Interviewer: The target is a ferrous iron transporter FeoA-like domain-containing protein from bacteria: MDPELSQLGKAEASGDDAQNAVPLTQLPTGRQARIVRVVHDHDGHWRKLSALGIVPGAIVVLQQRFPTYAMRVGMSTVAVDKQLAQLIWVTPL

The starting design is a 91-residue minibinder: SPEEEREELYEELEEMVRFYIEILKRFGVNIVVLLPDGDEDEYLIALVFALLIALKPIIGEYGDEEIRRLYEKLKGKLERFEELLEEEEDD

Predicted starting complex, target first:
Amino acid sequence: MDPELSQLGKAEASGDDAQNAVPLTQLPTGRQARIVRVVHDHDGHWRKLSALGIVPGAIVVLQQRFPTYAMRVGMSTVAVDKQLAQLIWVTPL
Amino acid sequence: SPEEEREELYEELEEMVRFYIEILKRFGVNIVVLLPDGDEDEYLIALVFALLIALKPIIGEYGDEEIRRLYEKLKGKLERFEELLEEEEDD
């Protein structure tokens, strides 16, 4: 129950970003974030997201939360429903 | 009828969306909507909102009156389309 001490012992294997990641649905609009992971859903939607550059390491800015989650990734504006937005885990920058 | 008006708005919005997609491509901006369980109306609404967000800074930067008029027309038609969808749910 001291995450800082555990972090020292678990270093690169666990990754600090994974422990602090939130789903895209919790990112404030206008806030820049780094994608940490995209959940590999059974229906394979992660493949479509990957093809759009929504992959670990990419920088995203959420531009709208309603009626869909609209984000900018590179030169693309991508709008997804809540189901897909919950697959995208980010750490705010 | 309200249903016929809604269908006509759908077609008009779809045509306008194609126009804006072409404009944005010329500026190097891509618009993509992924709604796995969305119906055609939901998809169109999401696409129009995404386009409005992406297109707005381009209009302000260039001051193009034609694109600005199309932007405002698109926004107005979307509002009317959404209104008609809500009225159908009440009936």

Where do they meet?

Designer: The binder's strand, through Asn30, Val32 and Leu34, pairs backbone to backbone with the target's Met75, Thr77 and Ala79. The following loop reaches target His45, Asp81 and Leu84, while the binder's second helix lies against target Gln63, Gln64 and Pro67. Every structure and outcome here is a prediction, with no measured affinity behind it.

Interviewer: Each round mutates the best binder so far, the parent sequence. True or false: Val32Gly with Glu82Lys would outperform the starting design.

Designer: True, it is predicted to bind better, and becomes the parent sequence. Gly32 gives up valine's contact with target Leu52 but keeps the backbone hydrogen bonds to Thr77 and Ala79. Binder Leu34 trades target Val80 for Lys48 and Leu49, so removing a side chain may let the strand settle differently. Position 82 makes no lasting contact, though neither mutation is tested alone.

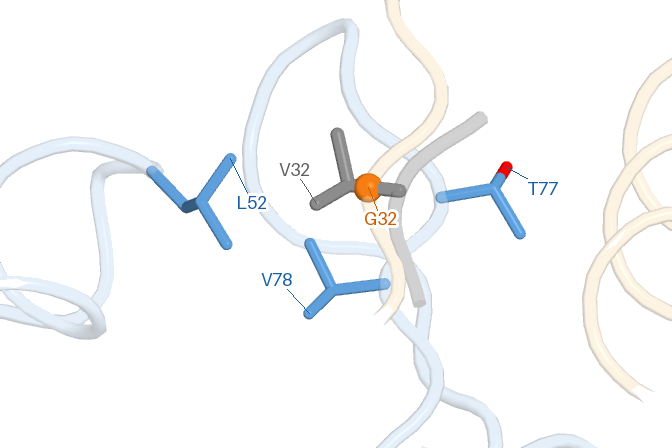
Val32Gly near target Leu52, Thr77 and Val78, with the old side chain gray, the new one orange and target residues blue. Only one of the repeated predictions is pictured each time, with dashes for its possible hydrogen bonds; some don't hold up in repeat predictions, and the text doesn't count them.

Interviewer: Is a variant with Gly32Asn, Leu34Phe, Leu35Phe and Phe49Glu predicted to bind more strongly?

Designer: No, it appears to bind far more weakly, with no reliable placement on the target. The mutations enlarge the strand and adjoining loop, and put a charge where binder Phe49 rests on target Gln64 and Pro67. Any of these could be responsible.

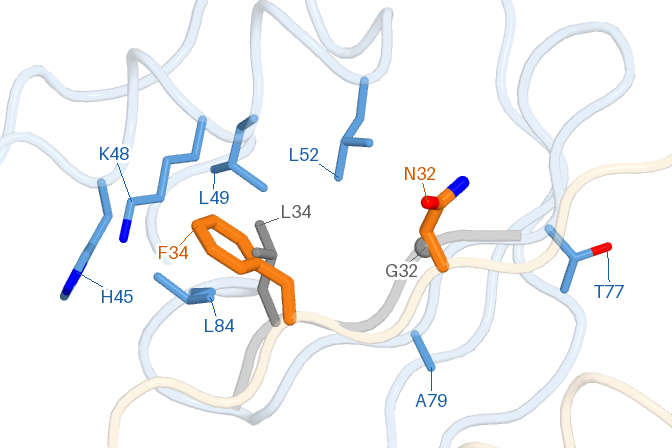
Leu34Phe and Gly32Asn with target Lys48, Leu49, Leu52, Thr77 and Ala79.

Interviewer: Suppose we introduce Val17Ala, Arg18Lys, Ile31Val and Pro36Ser. What happens to binding?

Designer: Predicted binding decreases. Ser36 leaves proline's contact with target His45 and hydrogen bonds to Asp81 and Gln83, but binder Leu34 loses target Leu52. Positions 17 and 18 have no stable target contact, and 31 only grazes it. Smaller side chains at 17 and 31 might loosen the binder's own fold.

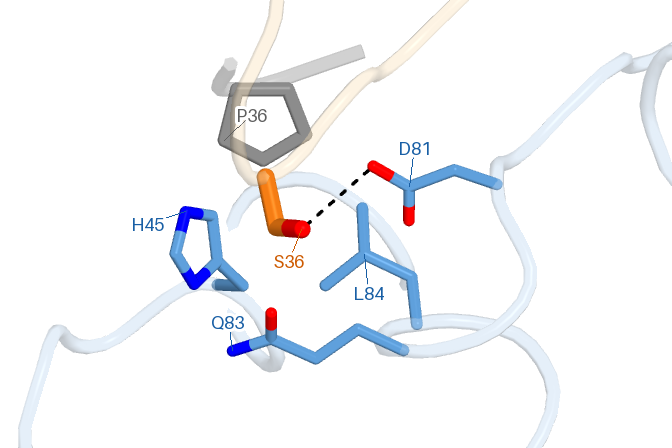
Pro36Ser among target His45, Asp81, Gln83 and Leu84.

Interviewer: Do Val29His and Ile53Val together favour binding or disfavour it?

Designer: They disfavour it in the prediction. His29 settles against target Met75, which valine only brushes, and Val53 keeps isoleucine's partners, target Gln63 and Thr77. However, binder Leu35 loses target Thr68, and binder Pro57 loses Arg72. The shorter side chain at 53 may support the helix less well.

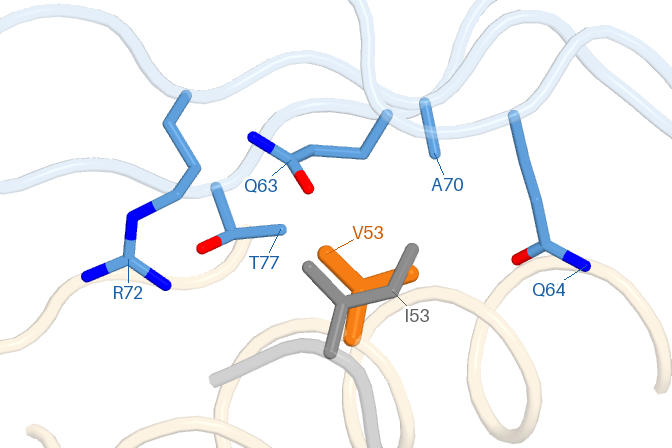
Ile53Val beside target Gln63, Gln64, Arg72 and Thr77.

Interviewer: Summarise the binding consequence of Ile31Val with Val33Arg.

Designer: Sharply reduced binding is expected, and no dependable complex emerges. In the parent sequence these residues only skim target Thr77 and Ala79. Arginine may be too long and too charged for a strand position with little access to water.

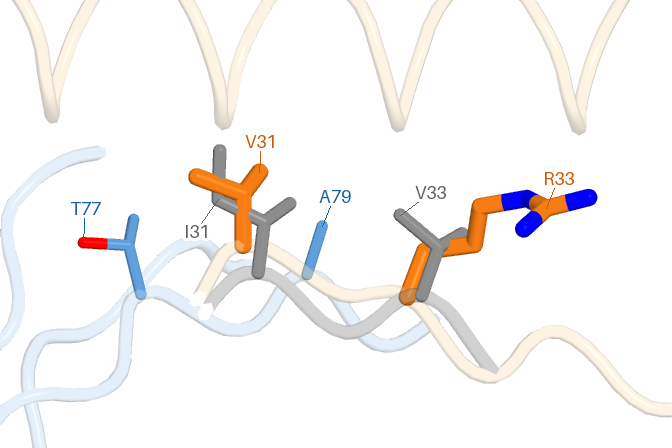
Val33Arg and Ile31Val near target Thr77 and Ala79.

Interviewer: Is the combination of Gly32Ala, Leu34Val, Ile53Val and Pro57Ala an upgrade or a downgrade?

Designer: A large predicted downgrade. The strand stays paired and Ala32 touches target Leu52, but Val34 lacks leucine's contacts with target Leu49 and Leu52. Val53 keeps its partners, while Ala57 largely withdraws from target Arg72. The cost could be spread over several mutations.

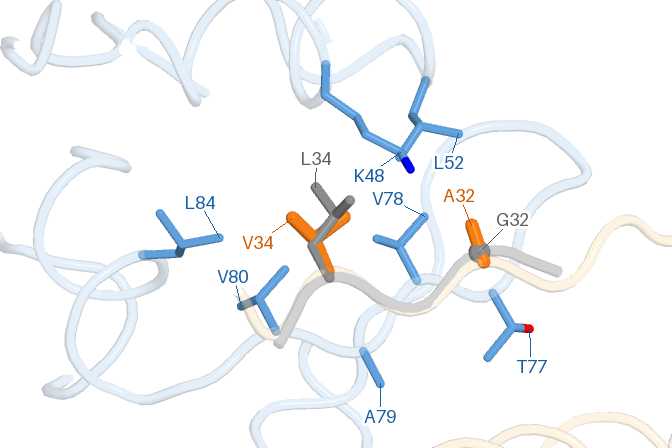
Leu34Val and Gly32Ala with target Lys48, Leu52, Thr77, Ala79 and Leu84.

Interviewer: True or false: Asn30Lys, Leu34Val, Gly38Asp and Asp90Ser would together outperform the parent sequence.

Designer: False, they are predicted to underperform badly, with no trustworthy binding arrangement. Binder positions 30 and 34 both belong to the strand pairing, whereas 38 and 90 have no steady partners. Losing glycine at 38 might strain the loop, but the contacts don't identify a cause.

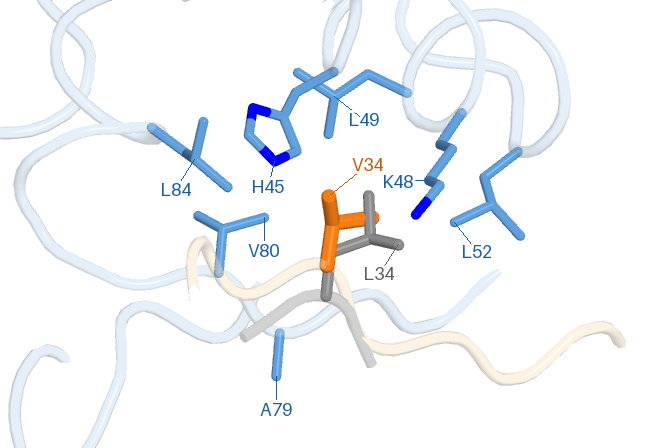
Leu34Val among target Lys48, Leu49, Leu52 and Leu84.

Interviewer: Is a variant with Val29His, Asn30Lys, Pro36Thr and Pro57Ala predicted to bind more strongly?

Designer: Yes, it appears to, and all these mutations enter the parent sequence. Thr36 leaves target His45, hydrogen bonds to Asp81 and Gln83, and nestles against them and Leu84. Unlike proline, it offers a backbone NH and a hydroxyl. His29 hydrogen bonds to target Arg72 and leans on Met75. Lys30 preserves the strand pairing, while Ala57 only grazes Arg72. The new polar contacts plausibly help, but the credit belongs to the set.

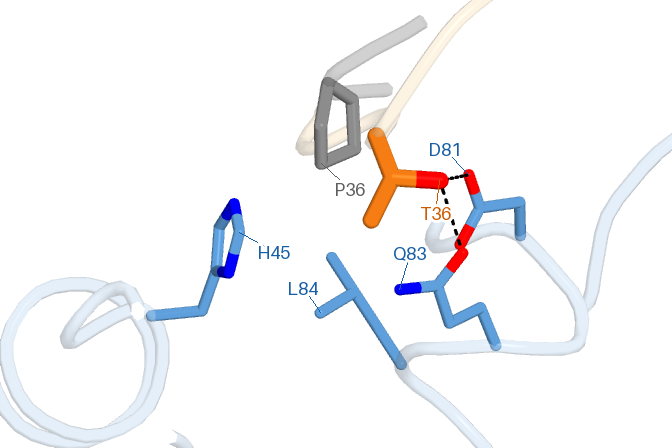
Pro36Thr among target His45, Asp81, Gln83 and Leu84.

Interviewer: What happens if we introduce Arg26Lys and Leu34Val?

Designer: Predicted binding stays about level, and the parent sequence stands. Val34 loses target Leu52 but gains His45 and Leu84, keeping Lys48, Leu49 and the backbone bond to Ala79. Position 26 has no lasting contact. Valine is tolerable here, which suggests it doesn't by itself explain the earlier losses.

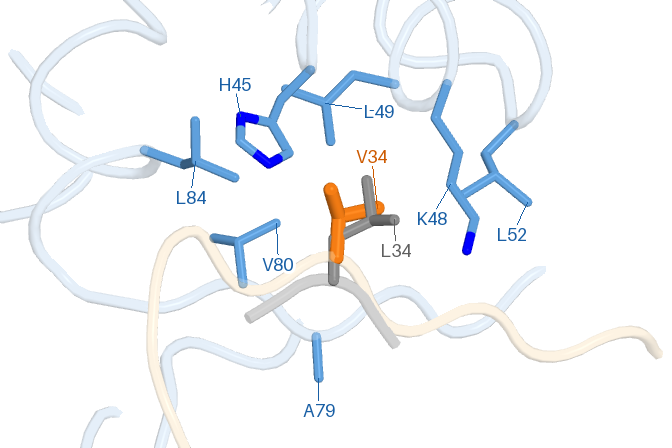
Leu34Val with target His45, Lys48, Leu49, Leu52 and Leu84.

Interviewer: Does Ile31Val with Val33Leu favour binding or disfavour it?

Designer: The prediction strongly disfavours it. Leu33 presses on target Ala79, which valine only skims, and Val31 still grazes Thr77. Binder His29 shifts its hydrogen bond from target Arg72 to Thr77, and binder Ile53 loses Arg72. Extra length at 33 may displace the binder, although Ile31Val is also a suspect, since every variant carrying it fares worse.

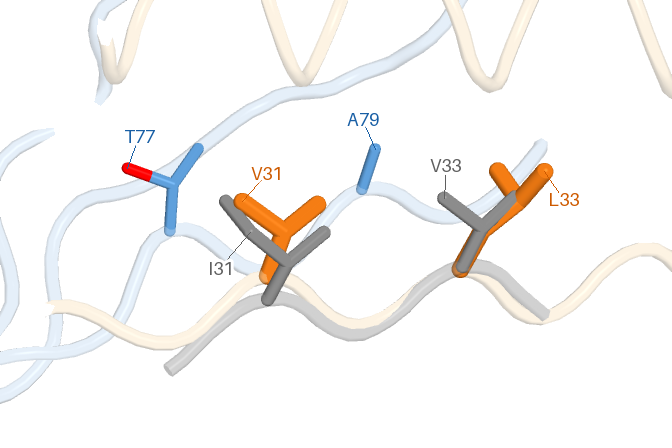
Val33Leu and Ile31Val near target Thr77 and Ala79.

Interviewer: Summarise the consequence of Gly32Leu, Val33Ile, Phe49Met and Ile53Trp.

Designer: Much reduced predicted binding, without a credible docked structure. The strand gains bulk where it pairs with target Thr77 and Ala79, and tryptophan must fit where binder Ile53 meets target Gln63, Arg72 and Thr77. Crowding is plausible, as is losing the aromatic ring against target Pro67.

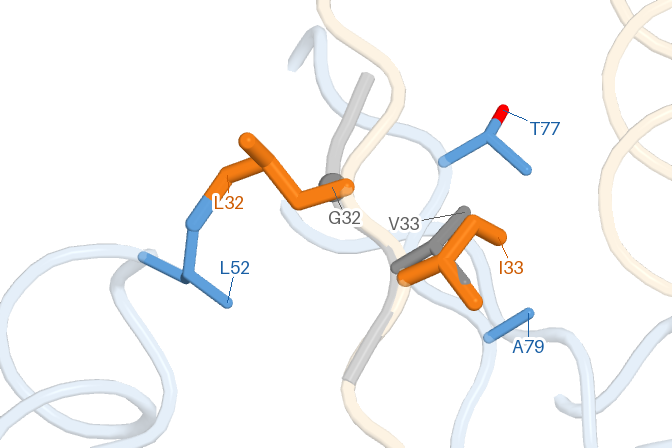
Gly32Leu and Val33Ile near target Leu52, Thr77 and Ala79.

Interviewer: Upgrade or downgrade: Gly28Ile, Lys30Tyr, Ile53Tyr and Ala57Asp?

Designer: A steep predicted downgrade, with the binder's position left uncertain. Isoleucine could restrict the binder's turn beside target Met75, and the tyrosines bring large rings to the strand and helix. Aspartate near target Arg72 looks complementary, but nothing shows a salt bridge forming.

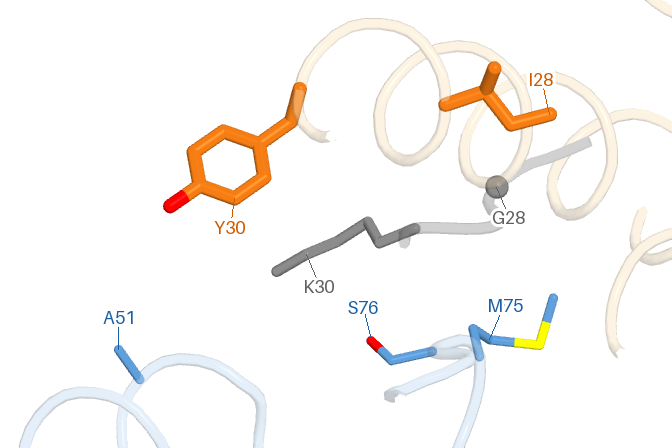
Lys30Tyr and Gly28Ile, laid onto the parent sequence's pose, near target Ala51, Met75 and Ser76.

Interviewer: True or false: Ile31Gln with Ala50Leu would outperform the parent sequence.

Designer: False, it is expected to do far worse. Leu50 reaches target Thr77, Val78 and Ala79, where alanine only brushes Thr77. Meanwhile binder Ile53 loses Thr77 and binder Leu34 loses target Leu52, so leucine may act as a wedge. Gln31 still skims Thr77, but its polarity could unsettle the binder's core.

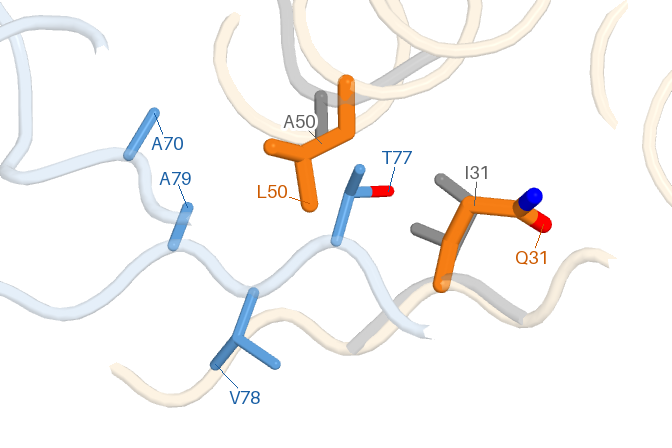
Ala50Leu and Ile31Gln with target Ala70, Thr77, Val78 and Ala79.

Interviewer: Are Lys30Arg, Leu35Tyr, Ala46Leu and Ala57Leu together predicted to strengthen binding?

Designer: No, it appears far weaker. Arg30 keeps its backbone bonds but loses target Ser76, and Tyr35 makes only glancing contacts in place of leucine's fit against target Val80 and Asp81. Leu46 and Leu57 gain target Thr68 and Arg72, respectively, but binder Ile53 loses Arg72. The larger residues seem to displace existing contacts.

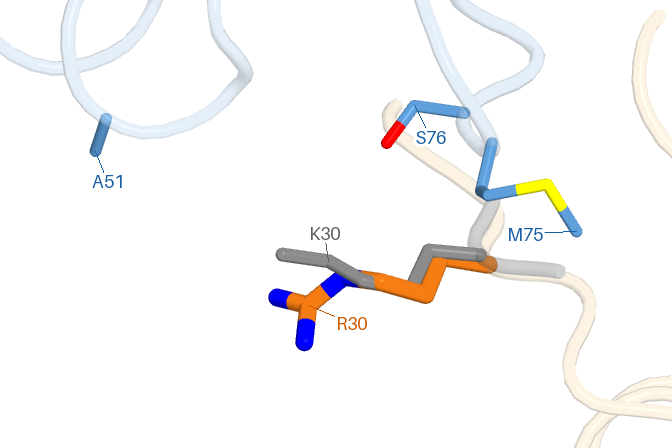
Lys30Arg near target Ala51, Met75 and Ser76.

Interviewer: Suppose we introduce Leu34Asp and Ile45Tyr. What happens?

Designer: Predicted binding drops steeply, and no convincing complex forms. Binder Leu34 lies against target Lys48, Leu49 and Leu52. Despite the lysine, that patch is largely nonpolar, so burying aspartate there is probably costly. Tyr45 also adds bulk where isoleucine just reaches target Pro67.

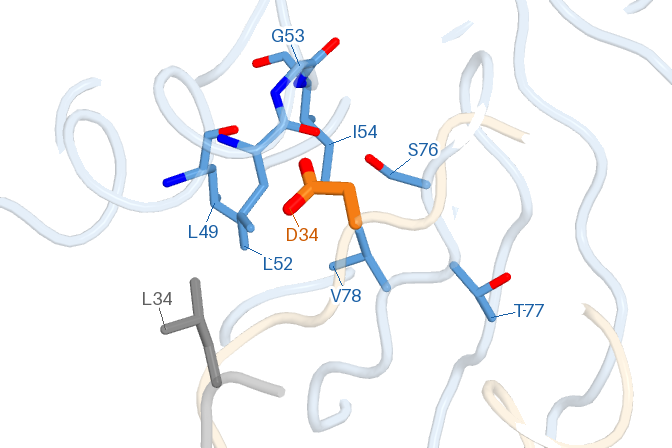
Leu34Asp, laid onto the parent sequence's pose, with target Leu49, Leu52, Thr77 and Val78.

Interviewer: Do His29Tyr and Leu34Trp favour binding or disfavour it?

Designer: They disfavour it in the model. Trp34 hydrogen bonds to target His45 and lies against Lys48 and Leu84, but loses Leu49 and Leu52. Tyr29 keeps target Met75 without histidine's hydrogen bond to Arg72. Either exchange could account for the decline.

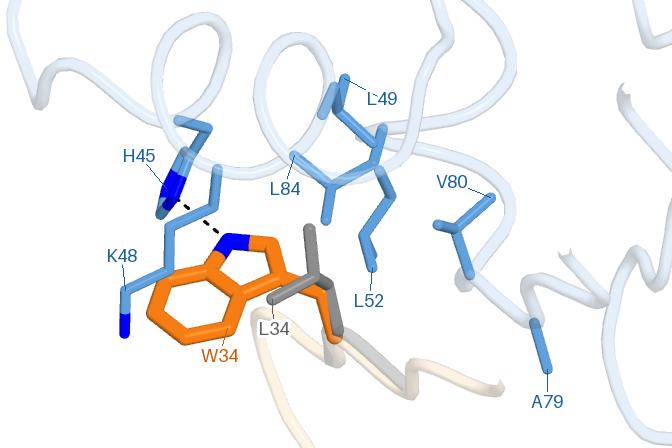
Leu34Trp among target His45, Lys48, Leu49, Leu52 and Leu84.

Interviewer: Summarise the effect of Gly28Ala, Ile31Val, Ala46Met and Ala57Gly.

Designer: Greatly reduced predicted binding. Met46 extends onto target Pro67 and Thr68, while positions 28 and 31 remain marginal contacts. Target Arg72 loses its light touch with binder position 57, its contact with Ile53 and its hydrogen bond to His29. Methionine may push the helix away, and glycine may destabilise it.

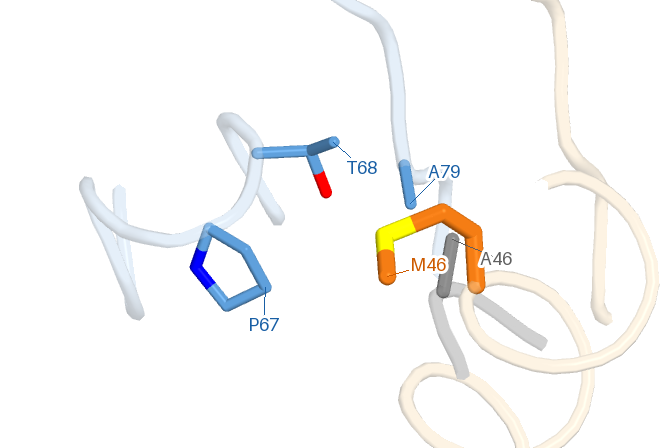
Ala46Met near target Pro67, Thr68 and Ala79.

Interviewer: Is Thr36Leu with Ala50Tyr an upgrade or a downgrade?

Designer: A major predicted downgrade. Leu36 gains target His45 and keeps its backbone bond to Asp81, but cannot make threonine's side-chain hydrogen bonds. Tyr50 hydrogen bonds to target Thr68 and meets Ala70 and Ala79, yet binder His29 loses its hold on Arg72 and Met75. Again, enlarging position 50 may shift the binder.

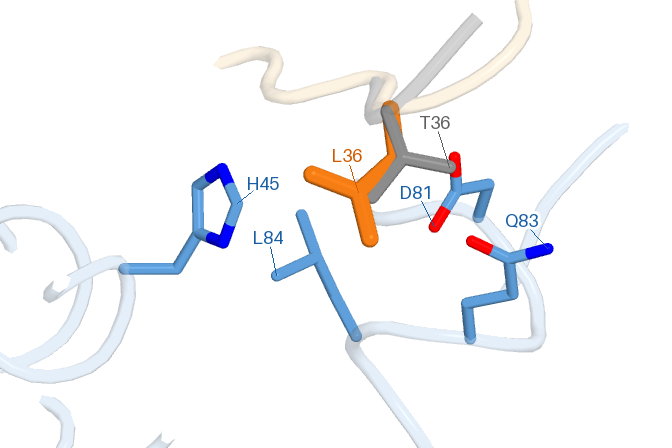
Thr36Leu among target His45, Asp81, Gln83 and Leu84.

Interviewer: True or false: Phe27Met, Gly32Asn, Leu35Asp and Ala57Gly would outperform the parent sequence.

Designer: False, they are predicted to fall far short, with no reliable bound structure. Asn32 puts a polar group near target Leu52, and Asp35 replaces leucine's nonpolar contact with a charge that could repel target Asp81. Positions 27 and 57 hardly contact the target, but may matter for folding.

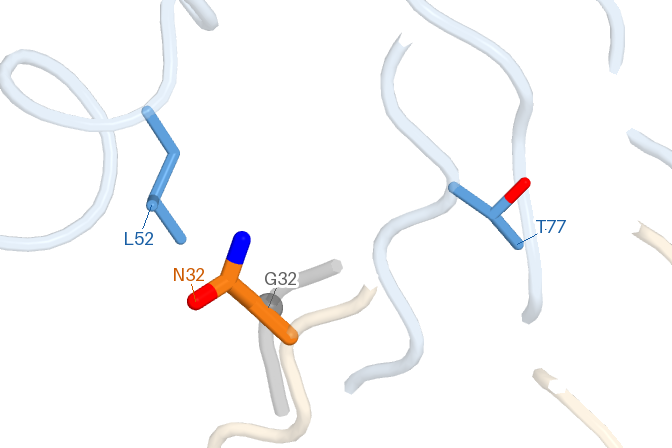
Gly32Asn near target Leu52 and Thr77.

Interviewer: Which design comes out best?

Designer: The one carrying Val29His, Asn30Lys, Val32Gly, Pro36Thr, Pro57Ala and Glu82Lys. It is predicted to bind far better than the start, with a confidently modelled interface.

Its sequence is: SPEEEREELYEELEEMVRFYIEILKRFGHKIGVLLTDGDEDEYLIALVFALLIALKAIIGEYGDEEIRRLYEKLKGKLERFKELLEEEEDD

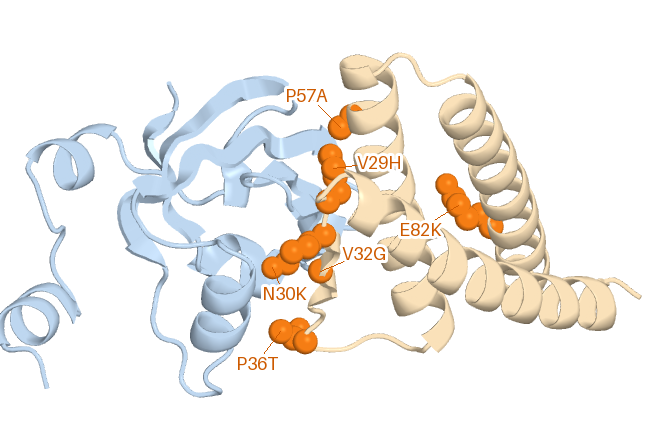
The whole final complex, with the target pale blue, the binder pale orange and side chains that differ from the start as orange spheres.

Interviewer: What does this target want from a binder?

Designer: The predictions favour a strand whose backbone at 30, 32 and 34 pairs with target Met75, Thr77 and Ala79, with glycine at 32 and an aliphatic residue, leucine or valine, at 34. At one end, they favour histidine at 29 against target Arg72 and Met75. At the other, they favour leucine at 35 against target Val80 and Asp81, and a small polar threonine at 36 bonding to Asp81 and Gln83. On the binder's helix, nonpolar Phe49 covers target Gln64 and Pro67, and Ile53 meets Gln63, Arg72 and Thr77.

They weigh against charge at binder positions 33 to 35, replacing Ile31 or Val33, and enlarging Gly32, Ala46, Ala50 or Ile53, though all this evidence comes from combined mutations. Added bulk often gains a local contact while predicted binding falls, so the models favour side chains that leave the strand pairing and its neighbouring contacts undisturbed.